# Mutating a minibinder against a Streptococcus agalactiae protein

The target is the TaqI-like C-terminal specificity domain-containing protein from Streptococcus agalactiae.

Target sequence: IDIFWKVNHFPILGRPEISTVKSGIKAYETGKGNPKMTAQDKNNRIYHARERSVDSYRPYLDGENVSRYKLTWNGEYVKYGENLAAPRDKEIFEKPRILVRQIPSKSTYAVEAVYTDSDVINDLNSMVITDIQVNPFYLLGILNSRLISLWF

Starting binder: MEKKYKEIFEKIYDLAKEANEYFKENGEIFPPSLEEMEELFDELLEYLSLEEILEEVKEFESR

Backbone model:
């Protein structure tokens, strides 16, 4: 992740005249969250479910759910709120945005990116590019381009 | 030289507009426009930095 942002071409994505870069959520960390979670809470994944029992459960994406020009969803929800170890600012997940995942095993592409306005919460394996000041499809095309991947 | 790049940016602008309109209507990404834009950005990245490309697309949108 640090290597991704150390290349000369990517720091500009953090310039406010272009966009803002944020991390996805961290759902579990022992001793974090409110109420503070135990190691057992973490191991049992108590804030993930296959059913949306209350409105605070939102569709959840891990890194494998974010790919080139495509989101997939495996039917899992996360209970979004102060209960999480690092919920980030809620508005990050409510605006049109680009999700970016680093692909360490692929030879042609170093990252895969997708644009979405869907009601989804992504984890730390994907970054969120938000507050985009240009047509977002420029950024999307650049991020998925072959030459950007050669930096990795 | 500058005129060569302006023609490429004009095409990128049109493709990005097409992708934006498609997403607005369908809620989905339109891969053919994005894939063509990838090739055009790859061409530009051989000669321009990412910063130069982004500054130019931003200026082009303001025209």
């Amino acid at each position: 992740i640090d290597i991704f942002w150390k290349v000369n071409h990517f720091p500009i994505l953090g310039r406010p005249e272009i966009s803002t870069v944020k991390s996805g959520i961290k759902a579990y960390e022992t001793g974090k969250g409110n109420p503070k979670m135990t190691a057992q809470d973490k191991n049992n994944r108590i804030y993930h479910a296959r059913e949306r029992s209350v409105d605070s459960y939102r569709p959840y994406l891990d890194g494998e759910n974010v790919s080139r020009y495509k989101l997939t969803w495996n039917g899992e929800y996360v209970k979004y709120g102060e209960n999480l170890a690092a919920p980030r600012d809620k508005e990050i997940f409510e605006k049109p945005r680009i999700l970016v995942r680093q692909i360490p095993s692929k030879s042609t592409y170093a990252v895969e990116a997708v644009y979405t306005d869907s009601d989804v919460i992504n984890d730390l394996n994907s970054m969120v590019i938000t507050d985009i000041q240009v047509n977002p499809f420029y950024l999307l095309g650049i991020l998925n381009s072959r030459l950007i991947s050669l930096w990795f | 030289m500058e005129k060569k790049y302006k023609e490429i940016f004009e095409k990128i602008y049109d493709l990005a507009k097409e992708a934006n309109e498609y997403f607005k209507e369908n809620g989905e990404i339109f891969p053919p426009s994005l894939e063509e834009m990838e090739e055009l950005f790859d061409e530009l990245l051989e000669y321009l930095s990412l910063e130069e490309i982004l500054e130019e697309v931003k200026e082009f949108e303001s025209r």

All structures and outcomes here are computed predictions, with no experiment behind them.

## Trial 1: A16M

The starting binder is the first template. Its A16, in helix 1, rests against target Y138 and makes a backbone hydrogen bond to target N135. What happens with methionine here?

Prediction: The variant comes out far behind, and no reliable binding arrangement emerges. The space beside target Y138 may be too tight for a long side chain.

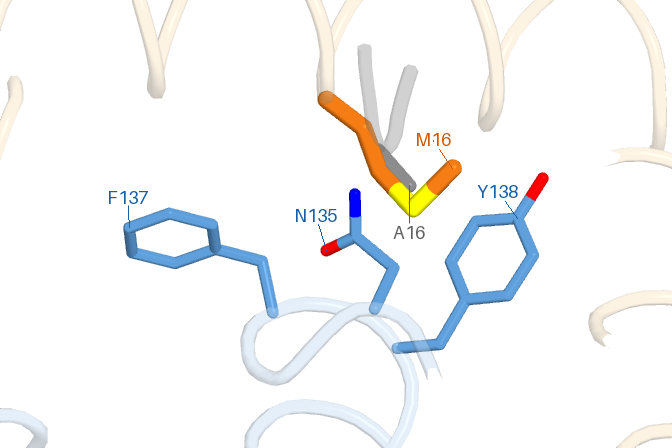
A16M with target N135, F137 and Y138; the old side chain is gray, the new one orange and the target's residues blue. Each close-up shows one of several predicted models, with close polar atoms joined by dashes; the text goes by what most predictions agree on, which may be fewer bonds.

## Trial 2: E51P

Binder E51, in helix 3, touches target I12 and forms a salt bridge with target R15. How does proline fare?

Prediction: Binding is expected to be much weaker. P51 still touches target I12, but the salt bridge goes, as do the binder's links to target S145 and I148. Proline's constrained backbone may alter how the helices sit.

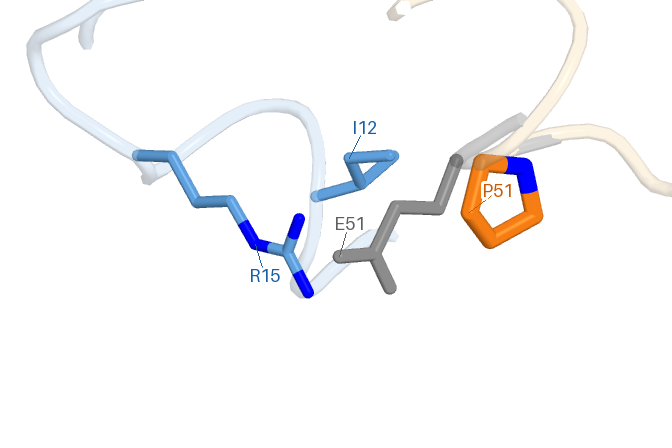
E51P with target I12 and R15.

## Trial 3: E61W

In helix 3, binder E61 hydrogen-bonds to the target's N135 backbone and to Y138, which it also lies against. What does tryptophan do?

Prediction: It comes out behind. W61 touches target I12, I18, V134, Y138 and L139 but makes neither hydrogen bond, and packing shifts elsewhere. The added nonpolar contact apparently fails to repay these changes.

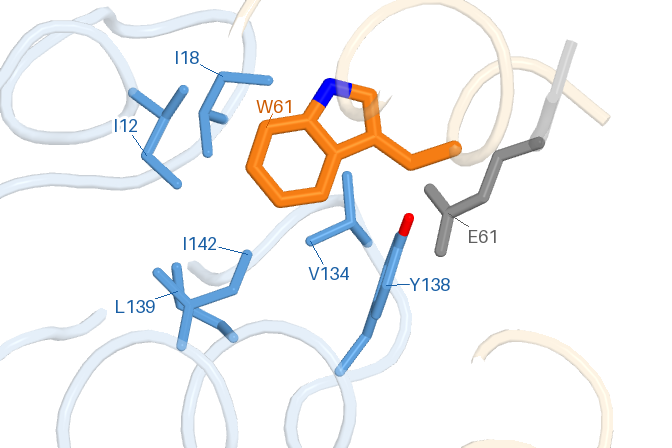
E61W with target I12, I18, V134, Y138 and L139, the old binder overlaid on the new pose.

## Trial 4: N20S, L34M, L45F, E61N

Binder N20 in helix 1 touches target F137. In helix 2, L34 meets target Y69, F137 and L140, and L45 meets target L147 and I148. Binder E61 bonds to target N135 and Y138. What follows from changing all four?

Prediction: The combination comes out ahead and becomes the template. S20 adds a hydrogen bond to target N135, M34 keeps leucine's partners, and F45 also reaches target I142 and W151. N61 leaves target Y138, touches V134 and bonds to the Q133 and N135 backbone. Broader packing and new hydrogen bonds may both help, but no single mutation can be credited.

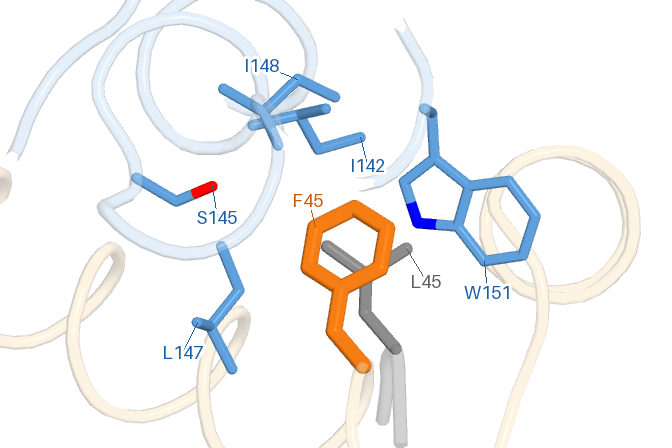
L45F with target I142, L147, I148 and W151.

## Trial 5: F41H

From helix 2, binder F41 presses against target Y138, G141 and I142. How does a histidine ring compare?

Prediction: The variant is predicted to bind far more weakly. H41 keeps the same neighbors, but the binder's A16 and D42 lose hydrogen bonds to target N135 and L147, respectively. A smaller, polar ring probably suits this hydrophobic patch poorly.

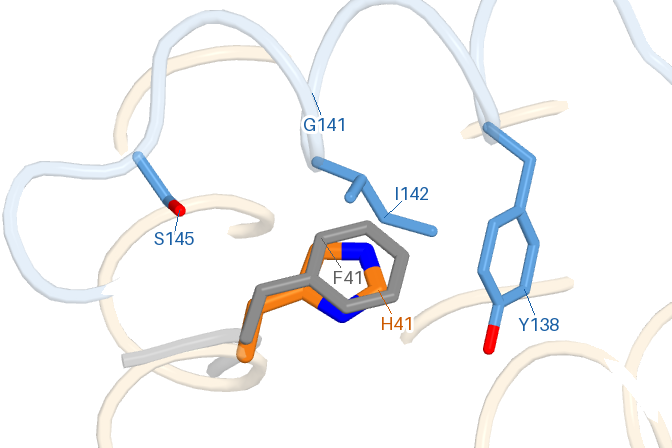
F41H with target Y138, G141 and I142.

## Trial 6: F60L

Binder F60, in helix 3, only grazes target Y138. What is the effect of leucine?

Prediction: F60L comes out ahead and joins the template. L60 now sits against target Y138, suggesting that the smaller, branched side chain fits where the rigid ring could not settle.

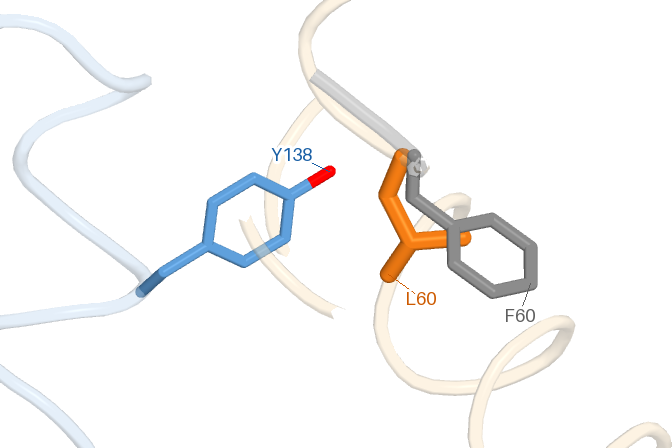
F60L with target Y138.

## Trial 7: E51M

The template's E51 pairs with target R15. What if methionine takes its place?

Prediction: This design falls far behind, without a dependable pose. Methionine cannot form the salt bridge, but there are no contacts to show whether that loss is the cause.

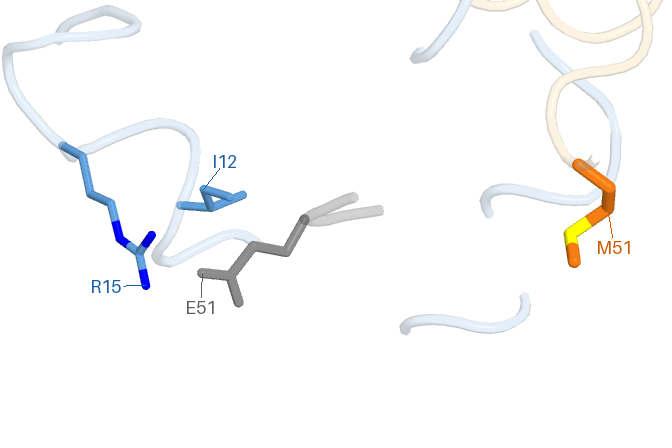
E51M with target I12 and R15, the variant overlaid on the template's pose.

## Trial 8: E21K

Binder E21, in helix 1, has no lasting contact with the target. Does reversing its charge matter?

Prediction: The two designs are about level, and E21 stays. K21 finds no regular partner either, which probably explains the indifference.

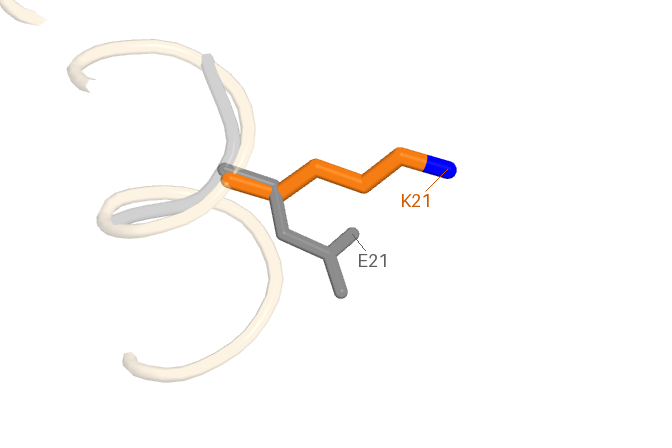
E21K, with no target residue near enough to draw.

## Trial 9: M34G

Binder M34 lies against target Y69, F137 and L140. How does glycine perform here?

Prediction: Much weaker binding is predicted. G34 merely brushes target Y69, and binder I29 loses touch with target Y115. Removing the side chain likely leaves a gap in the hydrophobic packing, and glycine may also loosen helix 2.

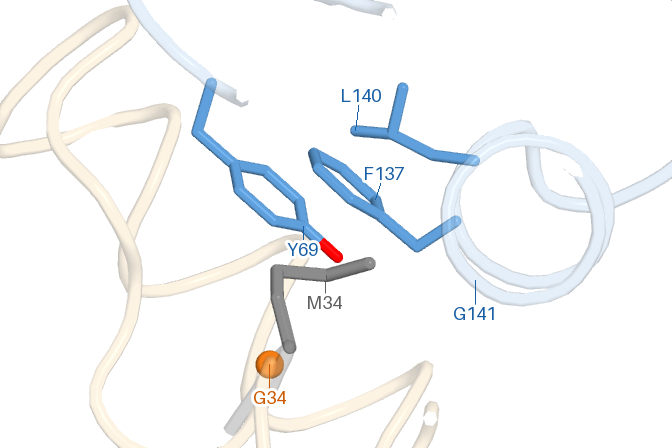
M34G with target Y69, F137 and L140.

## Trial 10: L48E

Binder L48 sits in the loop between helices 2 and 3, without a consistent target partner. What does glutamate change?

Prediction: The variant comes out far behind and cannot be placed on the target with confidence. Interface contacts do not explain this; leucine may support the binder's own fold.

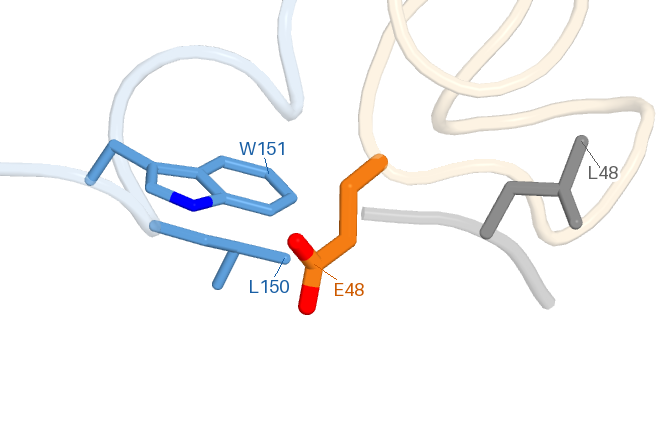
L48E with target L150 and W151, the variant overlaid on the template's pose.

## Trial 11: M34L, M37F, F45L, V57P

In binder helix 2, M34 meets target Y69, F137 and L140, M37 skims target F137 and Y138, and F45 meets target L147, I148 and W151. In helix 3, V57 touches target V134 and Y138. How do these replacements fare together?

Prediction: They fall far behind, with no trustworthy pose. Both leucines were present in the starting binder, so suspicion rests on proline within helix 3 or crowding by F37, though neither is tested alone.

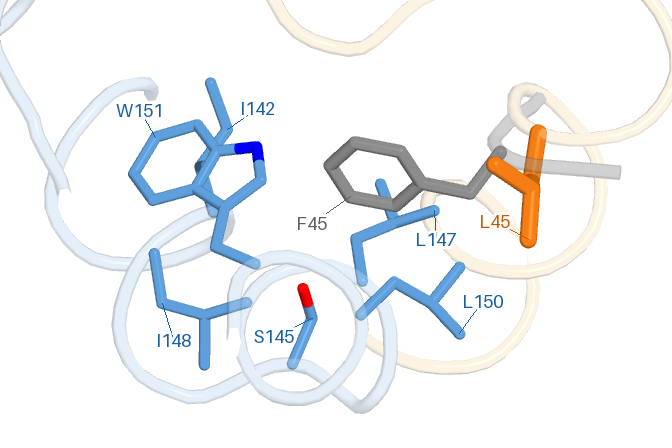
F45L with target I142, L147, I148 and W151.

## Trial 12: P31V

Binder P31, early in helix 2, makes no persistent target contact. What does valine do there?

Prediction: The variant is predicted to bind more tightly and becomes the template. V31 reaches target Y69, plausibly extending the hydrophobic cluster that binder I29 and M34 form around that ring.

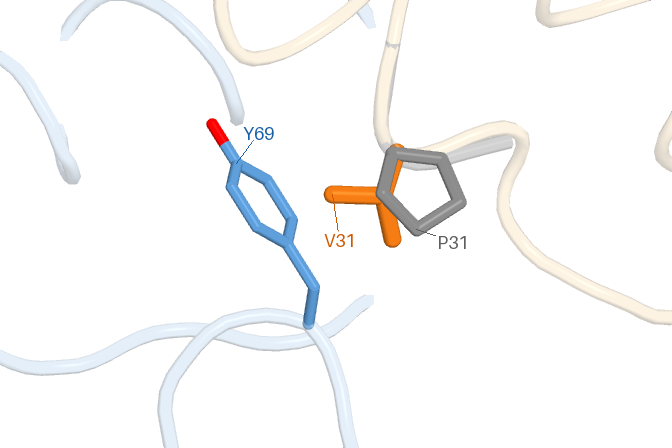
P31V with target Y69.

## Trial 13: F41W, F45M, I53Y, L54Y

Binder F41 covers target Y138, G141 and I142, and F45 meets target L147 and I148. In helix 3, I53 grazes target I142 and L54 touches target I12. What comes of three larger aromatics and a methionine?

Prediction: The design comes out far behind, and its pose shifts. W41 trades target G141 for S145, and M45 moves to target R146 and L150. Y53 meets target L147, while Y54 meets target F10, P11 and W151. Binder V31 loses target Y69. The combined bulk probably pushes the binder out of place.

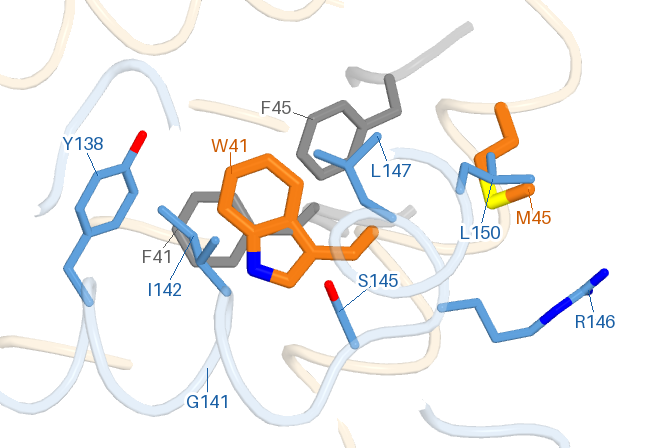
F41W and F45M with target Y138, I142, S145, R146 and L150.

## Trial 14: L50I

Binder L50, in helix 3, contacts target I12 and I148. How does its isomer compare?

Prediction: Expected binding is essentially unchanged, so the template keeps L50. I50 touches target W151 instead, perhaps exchanging one hydrophobic surface for another of similar value.

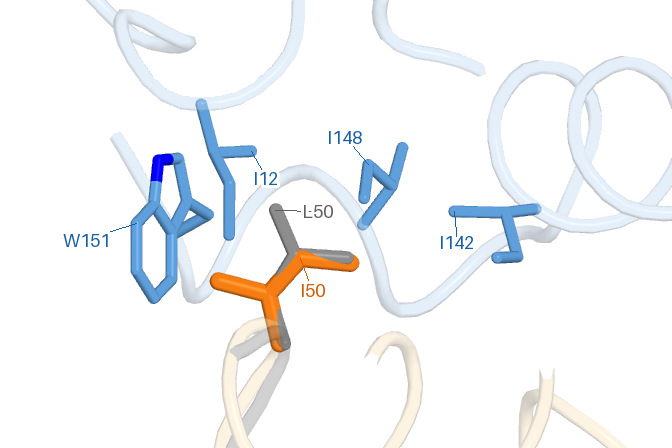
L50I with target I12, I148 and W151.

## Trial 15: A16H, D42V, L54I, V57T

Binder D42, in helix 2, touches target R146 and L147 and hydrogen-bonds to their backbone. The binder's A16 contacts target N135 and Y138, its L54 target I12, and its V57 target V134 and Y138. What is the net effect of mutating them?

Prediction: The set is predicted to bind more weakly. V42 keeps its neighbors but loses the hydrogen bonds. H16 bonds to target Y138 instead of N135, I54 adds target I18, and T57 loses target V134. Binder E39 gains a salt bridge with target R146. Losing aspartate's bonds is a plausible cost, although the mutations' effects cannot be separated here.

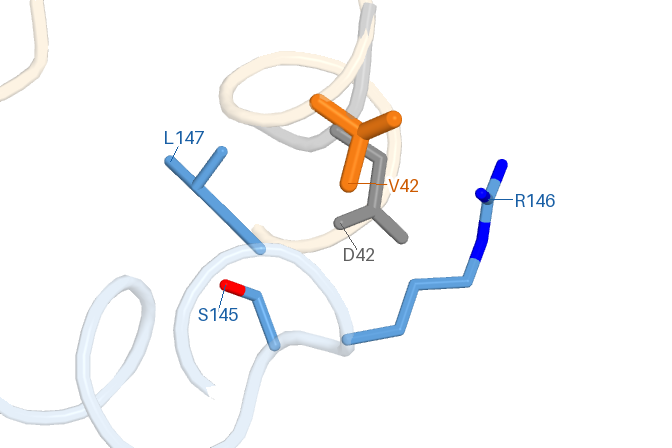
D42V with target S145, R146 and L147.

## Trial 16: L54I

Binder L54 touches target I12. What does isoleucine do on its own?

Prediction: It roughly ties with the template, which retains L54. I54 contacts target I12 and I18, and binder S49 reaches target W151, with no evident benefit. The previous trial's setback therefore probably involves its other mutations.

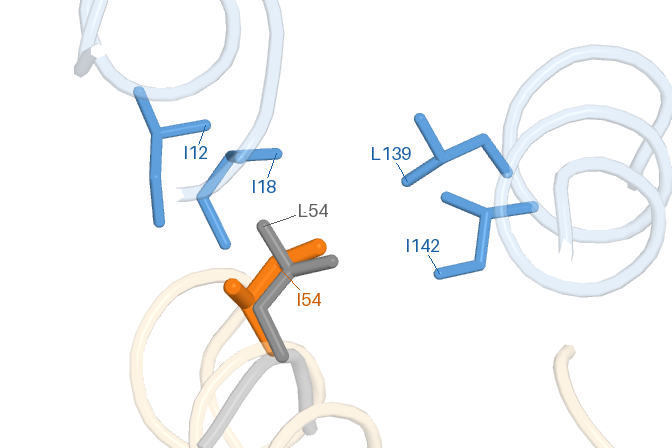
L54I with target I12 and I18.

## Trial 17: E51T

Binder E51 rests on target I12 and pairs with target R15. How does threonine fare?

Prediction: Modelled binding stays about the same, and E51 remains. T51 keeps target I12 without the salt bridge, so that bridge appears dispensable. The proline and methionine penalties likely arise from something else about those residues.

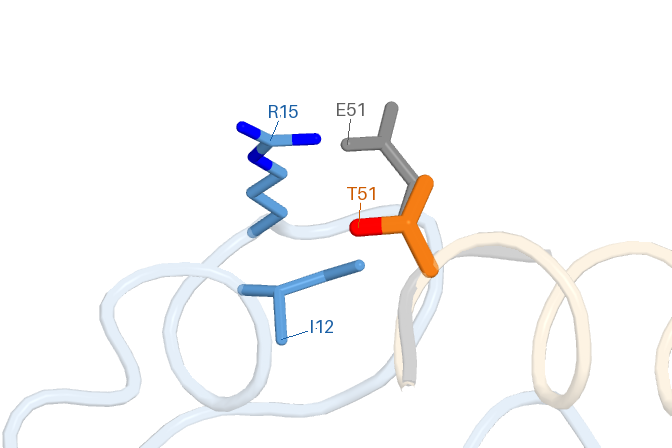
E51T with target I12 and R15.

## What this target wants from a binder

The best design carries N20S, P31V, L34M, L45F, F60L and E61N. It comes out far ahead of the starting binder in the prediction, with a confidently modelled interface.

Final binder: MEKKYKEIFEKIYDLAKEASEYFKENGEIFVPSMEEMEELFDELFEYLSLEEILEEVKELNSR

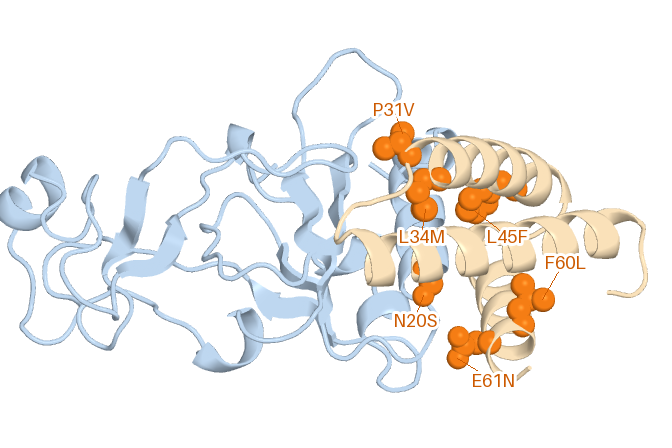
The final complex, with the target pale blue, the binder pale orange and side chains that differ from the start as orange spheres.

The predictions favor hydrophobic cover along the target's helical surface from F137 to I148. Binder F23, I29, V31 and M34 cover the region around target Y69, Y115 and F137. Binder F41 lies on target Y138, G141 and I142, and binder F45 on target L147 and I148. Single mutations support valine at 31, a substantial nonpolar side chain at 34, phenylalanine over histidine at 41 and leucine at 60.

Around this core, the favored design places polar side chains: E38 at target R68 and Y69, and the short D42 and N61 at the target's backbone. Binder positions 50 and 54 accept leucine or isoleucine, 21 accepts either charge, and 51 accepts glutamate or threonine.

The predictions argue against methionine at binder position 16, glycine at 34, glutamate at 48, proline or methionine at 51 and tryptophan at 61. On the weaker evidence of combined mutations, they also discourage proline at 57, valine at 42 and several enlarged aromatics at once.